Designing an antibody against a DUF86 protein

An arginine projects from a helix of the target, a DUF86 domain-containing protein from Saccharopolyspora, and meets both chains of the starting antibody Fv. Around it lies a mostly helical surface that mixes charged and hydrophobic side chains. All structures and binding effects described here are computed, and would take experiments to confirm.

Target sequence: MLIVAEEGTALDSIDVSAPLRAMVRYGEMALEITPADRADLDSEIDEAALAQCLIIMGDAGKALPASFREENEHIPWTDMIELRDRLRHRYWETTAGLLWREAQAIPRLLPQIRAILGSVESR

Starting antibody: VH: EVQLEESGPELVRPGTSVKISCKASGYTFTDYWMGWVKQRPGHGFEWIGDIHAGYNRITNNEKFRGKAILTADTSSSTAYMQLSSLTSEDSAVYFCAREGLTHGGLEYWGQGTSVTVSS VL: DIVLTQAAFSNPVTLGASASISCRSSKSISQILYGLQLYWYLQKPGQSPQLLIYQASNRQSGAPDRFSGSGSGTDFTLRISRVEAEDVGVYYCAQGYDVPRTFGGGTKLEIK

Folding the sequences together gives this model.
Amino acid sequence: MLIVAEEGTALDSIDVSAPLRAMVRYGEMALEITPADRADLDSEIDEAALAQCLIIMGDAGKALPASFREENEHIPWTDMIELRDRLRHRYWETTAGLLWREAQAIPRLLPQIRAILGSVESR
Amino acid sequence: EVQLEESGPELVRPGTSVKISCKASGYTFTDYWMGWVKQRPGHGFEWIGDIHAGYNRITNNEKFRGKAILTADTSSSTAYMQLSSLTSEDSAVYFCAREGLTHGGLEYWGQGTSVTVSS
Amino acid sequence: DIVLTQAAFSNPVTLGASASISCRSSKSISQILYGLQLYWYLQKPGQSPQLLIYQASNRQSGAPDRFSGSGSGTDFTLRISRVEAEDVGVYYCAQGYDVPRTFGGGTKLEIK
């Protein structure tokens, strides 16, 4: 059977909602794991979970088309991807202090990601 | 326009408590951190802590733990700081200040609330 | 806690000249999400502070373009070109890299 379909643009075929939803989900999870005081981030399990949340957020950012990231330059995409690279590839440099410090940015990041997601999903 | 209006000056006795309010307008209150800062003449600024009303998160300076309690009321877009067990060391001007959306700089400041603790 | 060290007074400057104010951090301030967490504030006499520079070098909206910030690591500088009488006040650096956030002791700008 020949499927005769009009060629859509490559941009229309890319699901940007899924990466954005992942950023929201794992950003919220990161906040649940991250204590108010740095000293209370003292469990290797919680450190591993927080690191994984930050990695997934960076992976999701990397999965977005470059043009989409350029249209939304108020999000620090490069910093998120570089953090992900550090956490995956230079794990010996990862400390609870680093993880806790980076997580402090998430309350600033999530409202902006949610706004972008809302705009995309209303289309 | 963004505005932060703090409650008026307080003259209080040692050992009592005071609650300072910071009424916010001109922006979405629940999207931003609100910081609190103490200024005494000759002592510069000391950061007390900040609160994010949208996520109900508070970051405290350990030096002020037990002294200052930060709260927020989203229905009135008002942040509060309660100072307890007041001593002369608590006599100062207290500012609320809103952080930037994309950075932690304190972009907009209240006019300051003078607290004077006297016997 | 990160200690930010500033001289209490700038070298006195004449109107129209340039001034520089230094801030030294007891700990290196590294890039994190949303950039360097180093800020400059001006408190004019009798007023609330105002943000001049965020992320070490970005000028806040409304700040005059004669203000510029630079630096990295432990050494940061605020430069004021063509100083005006309205620039009188105390300049503070501040960091958000570690908790607690901290401020420098302030540098008073003096005009001859």
């Amino acid at each position: 059977m020949l499927i005769v379909a009009e060629e859509g643009t490559a941009l229309d075929s890319i699901d940007v909602s899924a990466p954005l939803r992942a950023m929201v989900r794992y950003g919220e999870m990161a906040l649940e794991i991250t204590p108010a005081d740095r000293a209370d981030l003292d469990s290797e399990i919680d450190e591993a979970a927080l690191a994984q949340c930050l990695i997934i957020m960076g992976d999701a950012g990397k999965a977005l088309p470059a043009s989409f990231r350029e249209e939304n330059e108020h999000i620090p995409w490069t910093d998120m991807i570089e953090l992900r690279d550090r956490l995956r590839h230079r794990y010996w440099e990862t400390t609870a202090g680093l993880l806790w410090r980076e997580a402090q940015a998430i309350p600033r990041l999530l409202p902006q990601i949610r706004a972008i997601l809302g705009s995309v999903e209303s289309r | 326009e963004v505005q932060l209006e703090e409650s008026g000056p307080e003259l209080v006795r040692p050992g009592t408590s005071v609650k300072i309010s910071c009424k916010a307008s001109g922006y979405t209150f629940t999207d931003y951190w609100m910081g609190w800062v103490k200024q005494r003449p000759g002592h510069g600024f000391e950061w007390i802590g900040d609160i994010h009303a949208g996520y109900n998160r508070i970051t405290n300076n350990e030096k002020f733990r037990g002294k200052a309690i930060l709260t927020a009321d989203t229905s009135s877009s008002t942040a509060y700081m309660q100072l307890s067990s007041l001593t002369s060391e608590d006599s100062a001007v207290y500012f609320c200040a809103r952080e930037g959306l994309t950075h932690g700089g304190l972009e907009y400041w209240g006019q300051g609330t003078s607290v004077t603790v006297s016997s | 806690d990160i200690v930010l060290t500033q001289a209490a007074f700038s070298n006195p400057v004449t109107l129209g000249a340039s001034a520089s104010i230094s801030c030294r951090s007891s700990k290196s301030i590294s890039q994190i999400l949303y950039g360097l967490q180093l800020y400059w504030y001006l408190q004019k006499p009798g007023q609330s502070p105002q943000l001049l520079i965020y992320q070490a070098s970005n000028r806040q909206s409304g700040a005059p373009d004669r203000f510029s910030g630079s630096g990295s690591g432990t050494d940061f500088t605020l430069r004021i070109s063509r100083v005006e009488a309205e620039d009188v006040g105390v300049y503070y650096c501040a960091q958000g890299y570690d908790v607690p956030r901290t401020f420098g002791g302030g540098t008073k700008l003096e005009i001859k």

Numbering runs sequentially along each chain. The arginine is target Arg108, which initially forms a salt bridge with heavy-chain Glu99 and lies against heavy-chain Trp33 and light-chain Tyr34. Each mutant is built from and compared with the current lead, beginning with this antibody.

The first mutant has serine in place of heavy-chain Gly100, a CDR-H3 residue that only grazes target Arg108. It comes out far ahead in the prediction and becomes the current lead. The serine also just grazes Arg108, but heavy-chain Leu101 now rests on that arginine, and light-chain Ile32 shifts from target Arg101 to Asp79 and Leu83. Serine is less flexible than glycine, so it may act indirectly through the shape of the loop.

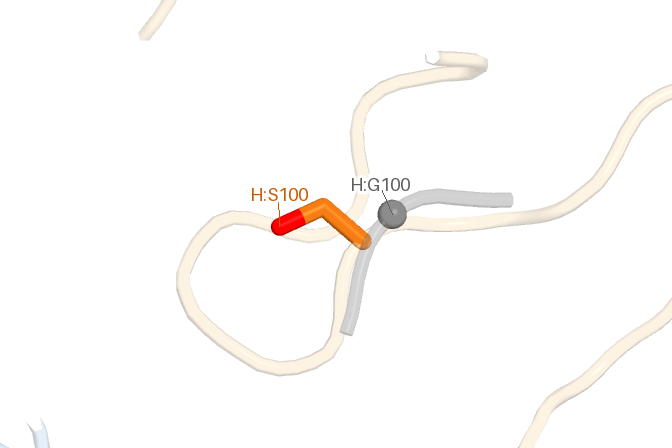
Serine in place of heavy-chain Gly100, with old side chains gray, new ones orange and target residues blue in close-ups, though none is near enough to appear here. Each close-up shows one of several predicted models, with close polar atoms joined by dashes; the discussion ignores those that don't recur across predictions.

The next mutant has aspartate in place of light-chain Tyr34 and lysine in place of light-chain Tyr97. In CDR-L1, Tyr34 touches target Pro76, Ala105, Arg108 and Leu109 and hydrogen-bonds to Asp79 and Gln112. In CDR-L3, Tyr97 hydrogen-bonds to target Arg101. Computed binding goes down sharply, and no reliable complex emerges. A charge in a largely nonpolar patch could be responsible, as could a lysine facing an arginine.

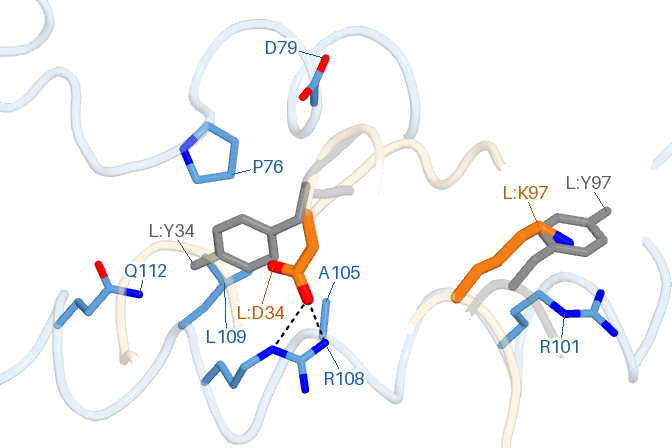
Light-chain Asp34 and Lys97 replacing tyrosines, with target residues including Pro76, Arg101, Ala105 and Arg108.

Now take aspartate in place of heavy-chain Thr59, which has no lasting target contact in CDR-H2, and asparagine in place of light-chain Gln31, which meets target Arg101 from CDR-L1. This mutant ranks far lower. Its placement on the target is uncertain, so contacts cannot tell us which substitution is costly.

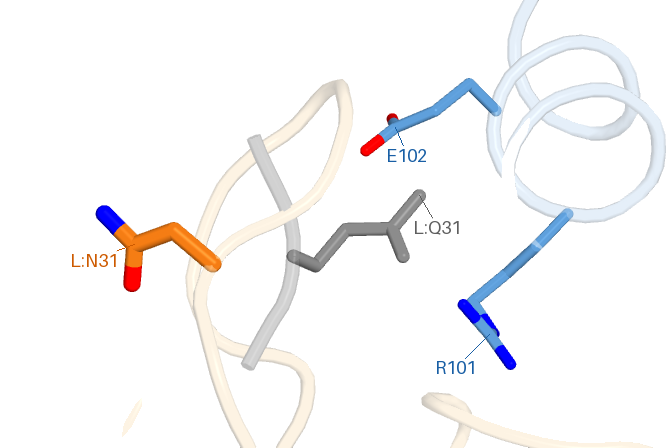
Asparagine in place of light-chain Gln31, overlaid on the lead's pose beside target Arg101 and Glu102.

Light-chain Ile32, in CDR-L1, lies against target Asp79, Leu83 and Arg86, with its backbone hydrogen-bonded to Glu102. With valine in its place, the modelled interaction gets much weaker. Valine touches target Arg101 instead and, being one carbon smaller, may fill the space against the helices less well.

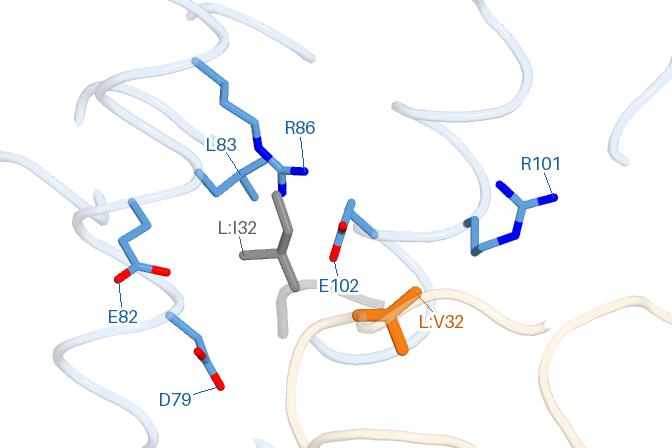
Valine in place of light-chain Ile32, with target Asp79, Leu83, Arg86, Arg101 and Glu102.

With leucine in place of the same light-chain Ile32, computed binding is about unchanged, and the lead keeps isoleucine. Leucine contacts target Arg101 and Glu102, while light-chain Gln31 gains a hydrogen bond to target Asp79. Set beside the valine result, this suggests that size matters more here than branching.

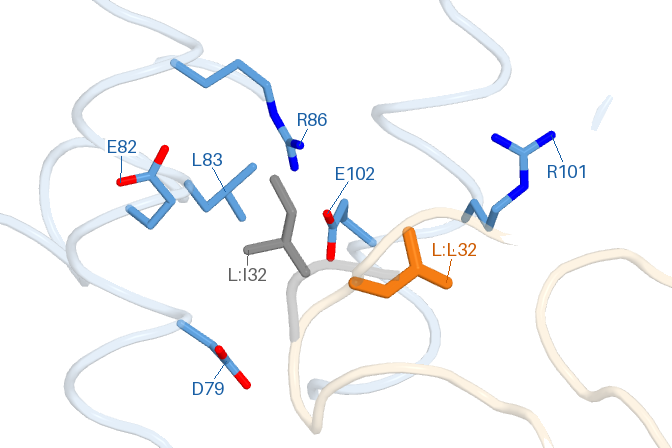
Leucine in place of light-chain Ile32, with target Asp79, Leu83, Arg86, Arg101 and Glu102.

Another mutant carries leucine in place of heavy-chain Trp33, which rests on target Pro107 from CDR-H1, and tryptophan in place of heavy-chain Leu101, which contacts target Arg108 and Gln112. It comes out behind in the prediction. The new leucine hardly reaches the target, and the tryptophan lies on target His74 and Gln112, leaving Arg108. The salt bridge from heavy-chain Arg65 to target Asp37 also disappears, so the redistributed bulk may unsettle the wider interface.

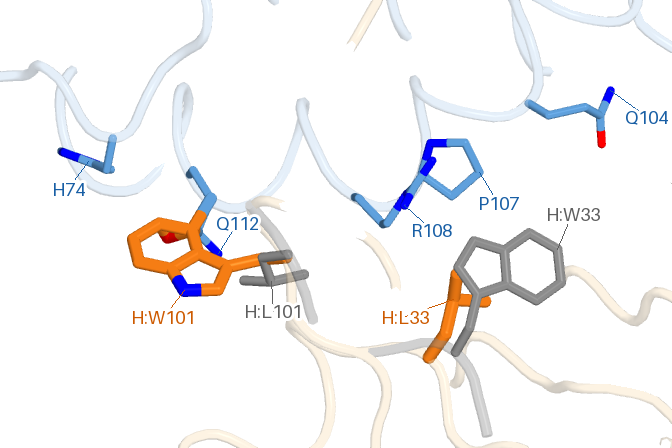
The heavy-chain Leu33 and Trp101 substitutions, with target His74, Pro107, Arg108 and Gln112.

Consider alanine in place of heavy-chain Tyr55 with glycine in place of light-chain Gln31. The CDR-H2 tyrosine covers target Leu31, Pro107 and Leu110 and hydrogen-bonds to Arg114, while the glutamine touches target Arg101. This mutant is far less likely to bind, by the model, and has no dependable docked structure. Uncovering the hydrophobic patch is a plausible cause, although losing the glutamine may contribute.

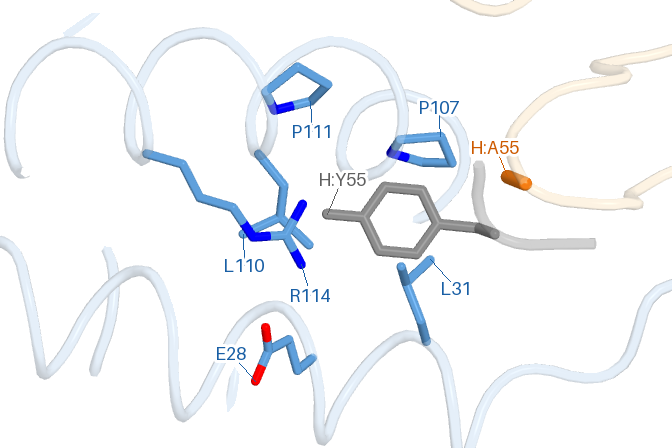
Alanine in place of heavy-chain Tyr55, with target Leu31, Pro107, Leu110 and Arg114.

Next come serine in place of heavy-chain Thr102, which skims target His74 and Gln112, and valine in place of light-chain Leu33, which sits among target Asp79, Met80, Leu83, Glu102 and Ala105. The pair ranks lower. Valine no longer packs against Met80 or Glu102, and serine stays peripheral. Shallower hydrophobic packing is the likelier explanation, but neither substitution is tested alone.

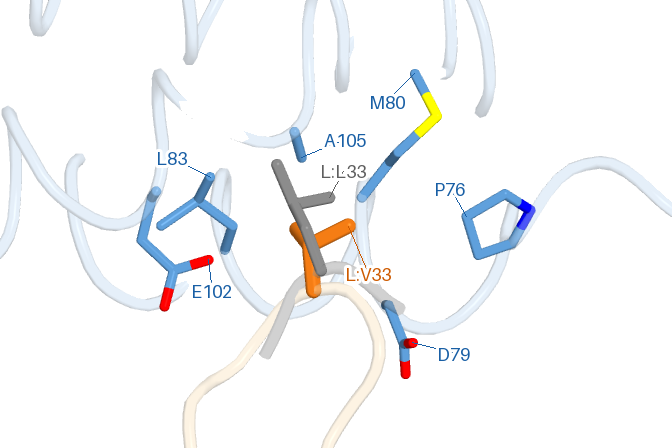
Valine in place of light-chain Leu33, with target Asp79, Met80, Leu83, Glu102 and Ala105.

Heavy-chain Asp31, in CDR-H1, leans on target Pro111. With glycine in its place, computed binding goes down steeply, and the model cannot settle on a complex. Glycine removes the contacting side chain and may also loosen the loop.

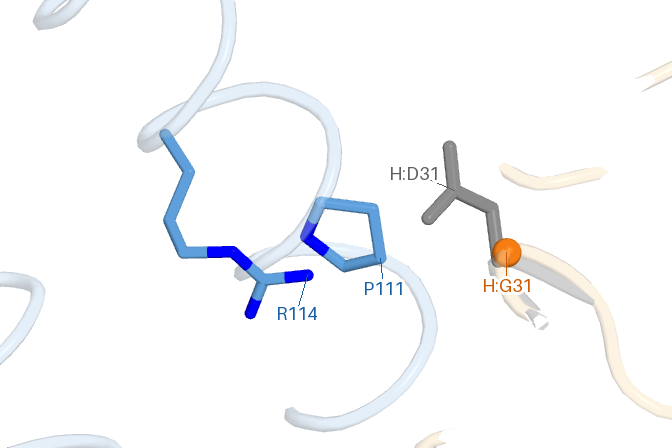
Glycine in place of heavy-chain Asp31, overlaid on the lead's pose near target Pro111 and Arg114.

In CDR-H3, take tyrosine in place of heavy-chain Leu101 and leucine in place of heavy-chain Thr102. The original leucine rests on target Arg108 and Gln112, and the threonine brushes His74 and Gln112. The mutant comes out far behind in the prediction, with no trustworthy binding geometry. Two larger side chains may crowd this spot, which would fit the earlier mutant containing heavy-chain Trp101.

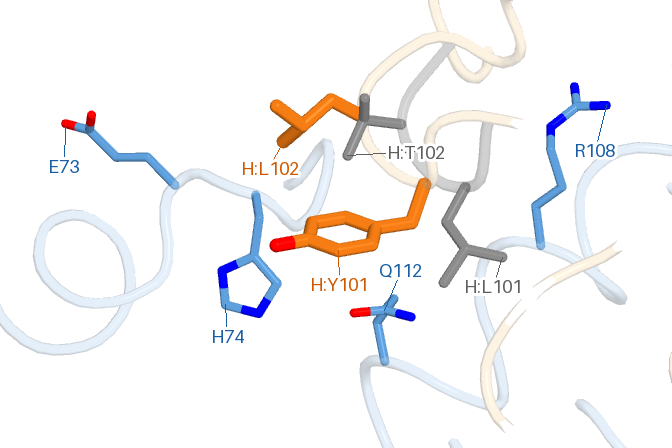
The heavy-chain Tyr101 and Leu102 substitutions, with target Glu73, His74, Arg108 and Gln112.

Light-chain Gln37, in CDR-L1, only just reaches target Arg108. With tyrosine in its place, the modelled interaction gets much weaker. No clear bound arrangement is available to explain this, though the ring may be too large for the space beside the arginine.

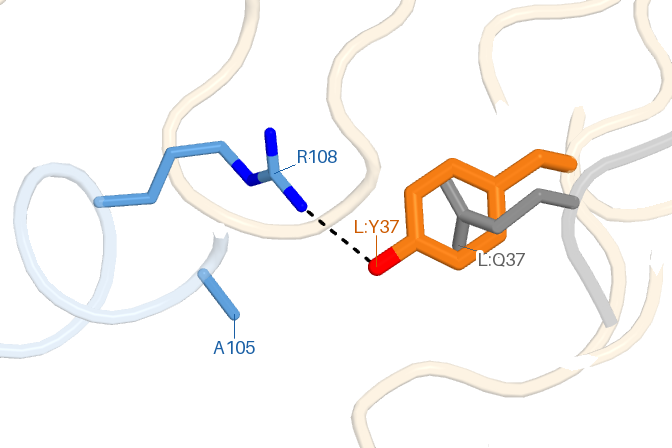
Tyrosine in place of light-chain Gln37, with target Ala105 and Arg108.

The next mutant has glutamate in place of heavy-chain Trp33, which touches target Pro107, and phenylalanine in place of light-chain Tyr97, which packs against and hydrogen-bonds to target Arg101. Computed binding goes up, and both substitutions enter the current lead. The glutamate forms a salt bridge with target Arg108, while phenylalanine keeps the packing and backbone hydrogen bond to Arg101 but loses the side-chain bond. The new charge pair probably helps, although its effect is not isolated.

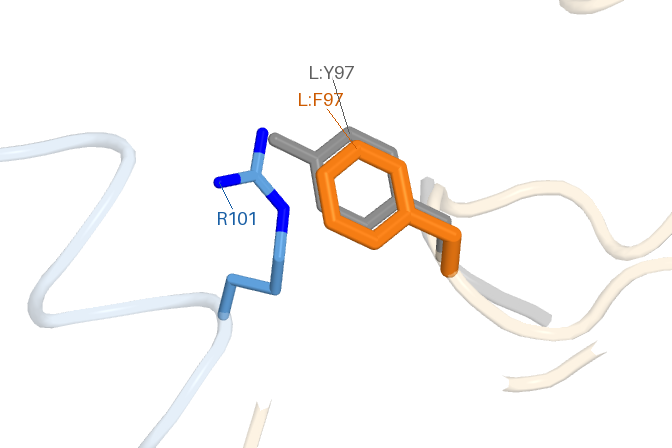
Phenylalanine in place of light-chain Tyr97, with target Arg101.

Now put tyrosine in place of heavy-chain Thr102 and leucine in place of light-chain Tyr34. The threonine still skims target His74 and Gln112, while Tyr34 covers target Pro76 and Ala105 and hydrogen-bonds to Asp79 and Gln112. The mutant ranks about level, so the lead stands. The new tyrosine lies on target His74, and the leucine on Ala105 and Arg108. Either hydrophobic bulk suffices at light-chain position 34, or the added packing offsets the lost hydrogen bonds.

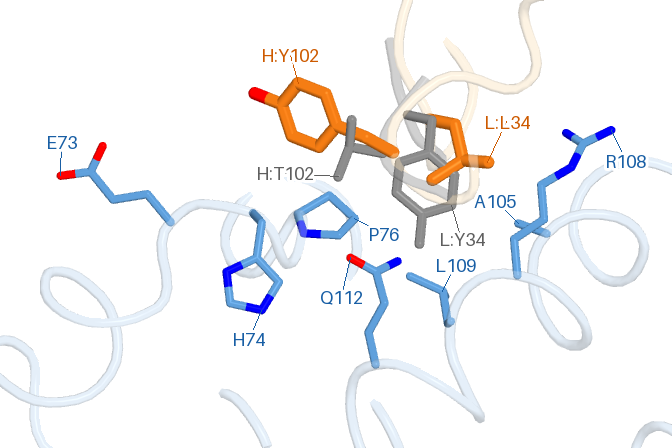
The light-chain Leu34 and heavy-chain Tyr102 substitutions, with target His74, Pro76, Ala105, Arg108 and Gln112.

Another pairing is serine in place of heavy-chain Gly104, which grazes target Arg108 from CDR-H3, and leucine in place of light-chain Phe97, which lies along target Arg101. This mutant is less likely to bind, by the model. Serine presses on Arg108, and leucine touches Arg101 without the backbone hydrogen bond. Light-chain Gln31 and Gly35 both lose hydrogen bonds to target Asp79, suggesting that one or both substitutions disturb the seating of CDR-L1.

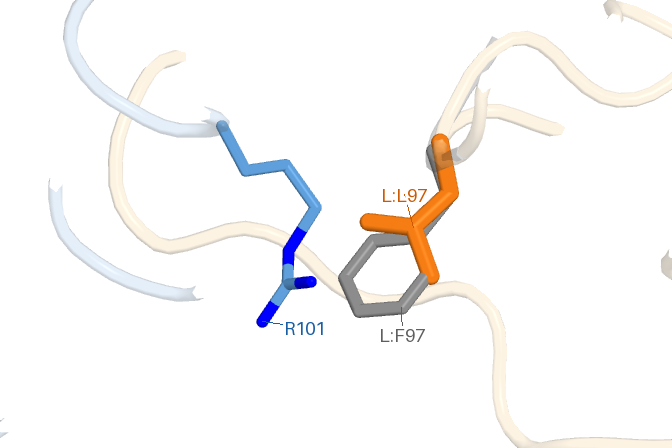
Leucine in place of light-chain Phe97, with target Arg101.

Consider leucine in place of light-chain Gln37, at the fringe of target Arg108, with aspartate in place of light-chain Phe97, against target Arg101. The modelled interaction gets stronger, and this mutant becomes the current lead. Each new side chain only brushes its arginine, so direct contacts do not explain the gain. Nearby, light-chain Gln31 trades its hydrogen bond to target Asp79 for one to the Arg101 backbone, and light-chain Lys27 no longer sits close to that arginine. A better local charge balance may contribute.

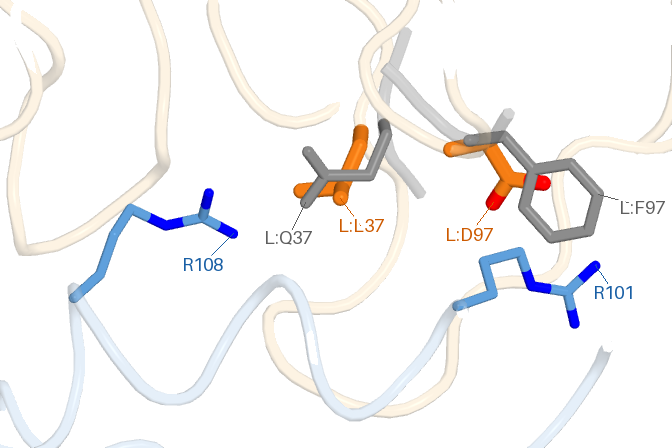
The light-chain Asp97 and Leu37 substitutions, with target Arg101 and Arg108.

This lead is the best design overall and comes out far ahead of the start in the prediction, with a confidently modelled interface. It carries heavy-chain Glu33 and Ser100 and light-chain Leu37 and Asp97.

Final antibody: VH: EVQLEESGPELVRPGTSVKISCKASGYTFTDYEMGWVKQRPGHGFEWIGDIHAGYNRITNNEKFRGKAILTADTSSSTAYMQLSSLTSEDSAVYFCARESLTHGGLEYWGQGTSVTVSS VL: DIVLTQAAFSNPVTLGASASISCRSSKSISQILYGLLLYWYLQKPGQSPQLLIYQASNRQSGAPDRFSGSGSGTDFTLRISRVEAEDVGVYYCAQGDDVPRTFGGGTKLEIK

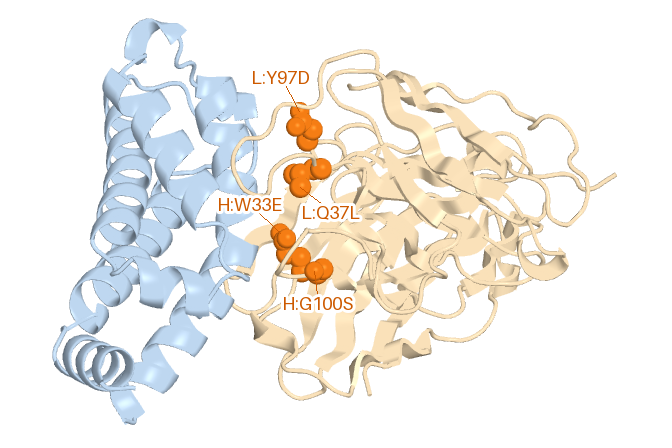
The final complex, with the target pale blue, the antibody pale orange and the side chains that differ from the start as orange spheres.

The predictions favor hydrophobic packing against the target's helices, bordered by complementary charges. Light-chain CDR-L1 carries much of the packing, with isoleucine or leucine at 32, leucine at 33, and tyrosine or possibly leucine at 34. On the heavy chain, Tyr55 covers target Leu31, Leu110 and Pro111, Asp31 rests on target Pro111, and Leu101 meets target Arg108 and Gln112, with serine preferred to glycine just before it.

The modelled salt bridges join heavy-chain Glu99 to target Arg108, heavy-chain Arg65 to target Asp37, and light-chain Asp98 to target Arg38. Acidic residues at heavy-chain 33 and light-chain 97 also appear favorable, though each arrives with a second substitution and neither forms a salt bridge in the final model. The predictions argue against shortening the packing side chains, against glycine at heavy-chain 31 and against tyrosine at light-chain 37. Less certainly, since the evidence comes from paired substitutions, they disfavor aromatic rings at heavy-chain 101, smaller residues at light-chain 31, aspartate at light-chain 34 and a positive charge facing target Arg101.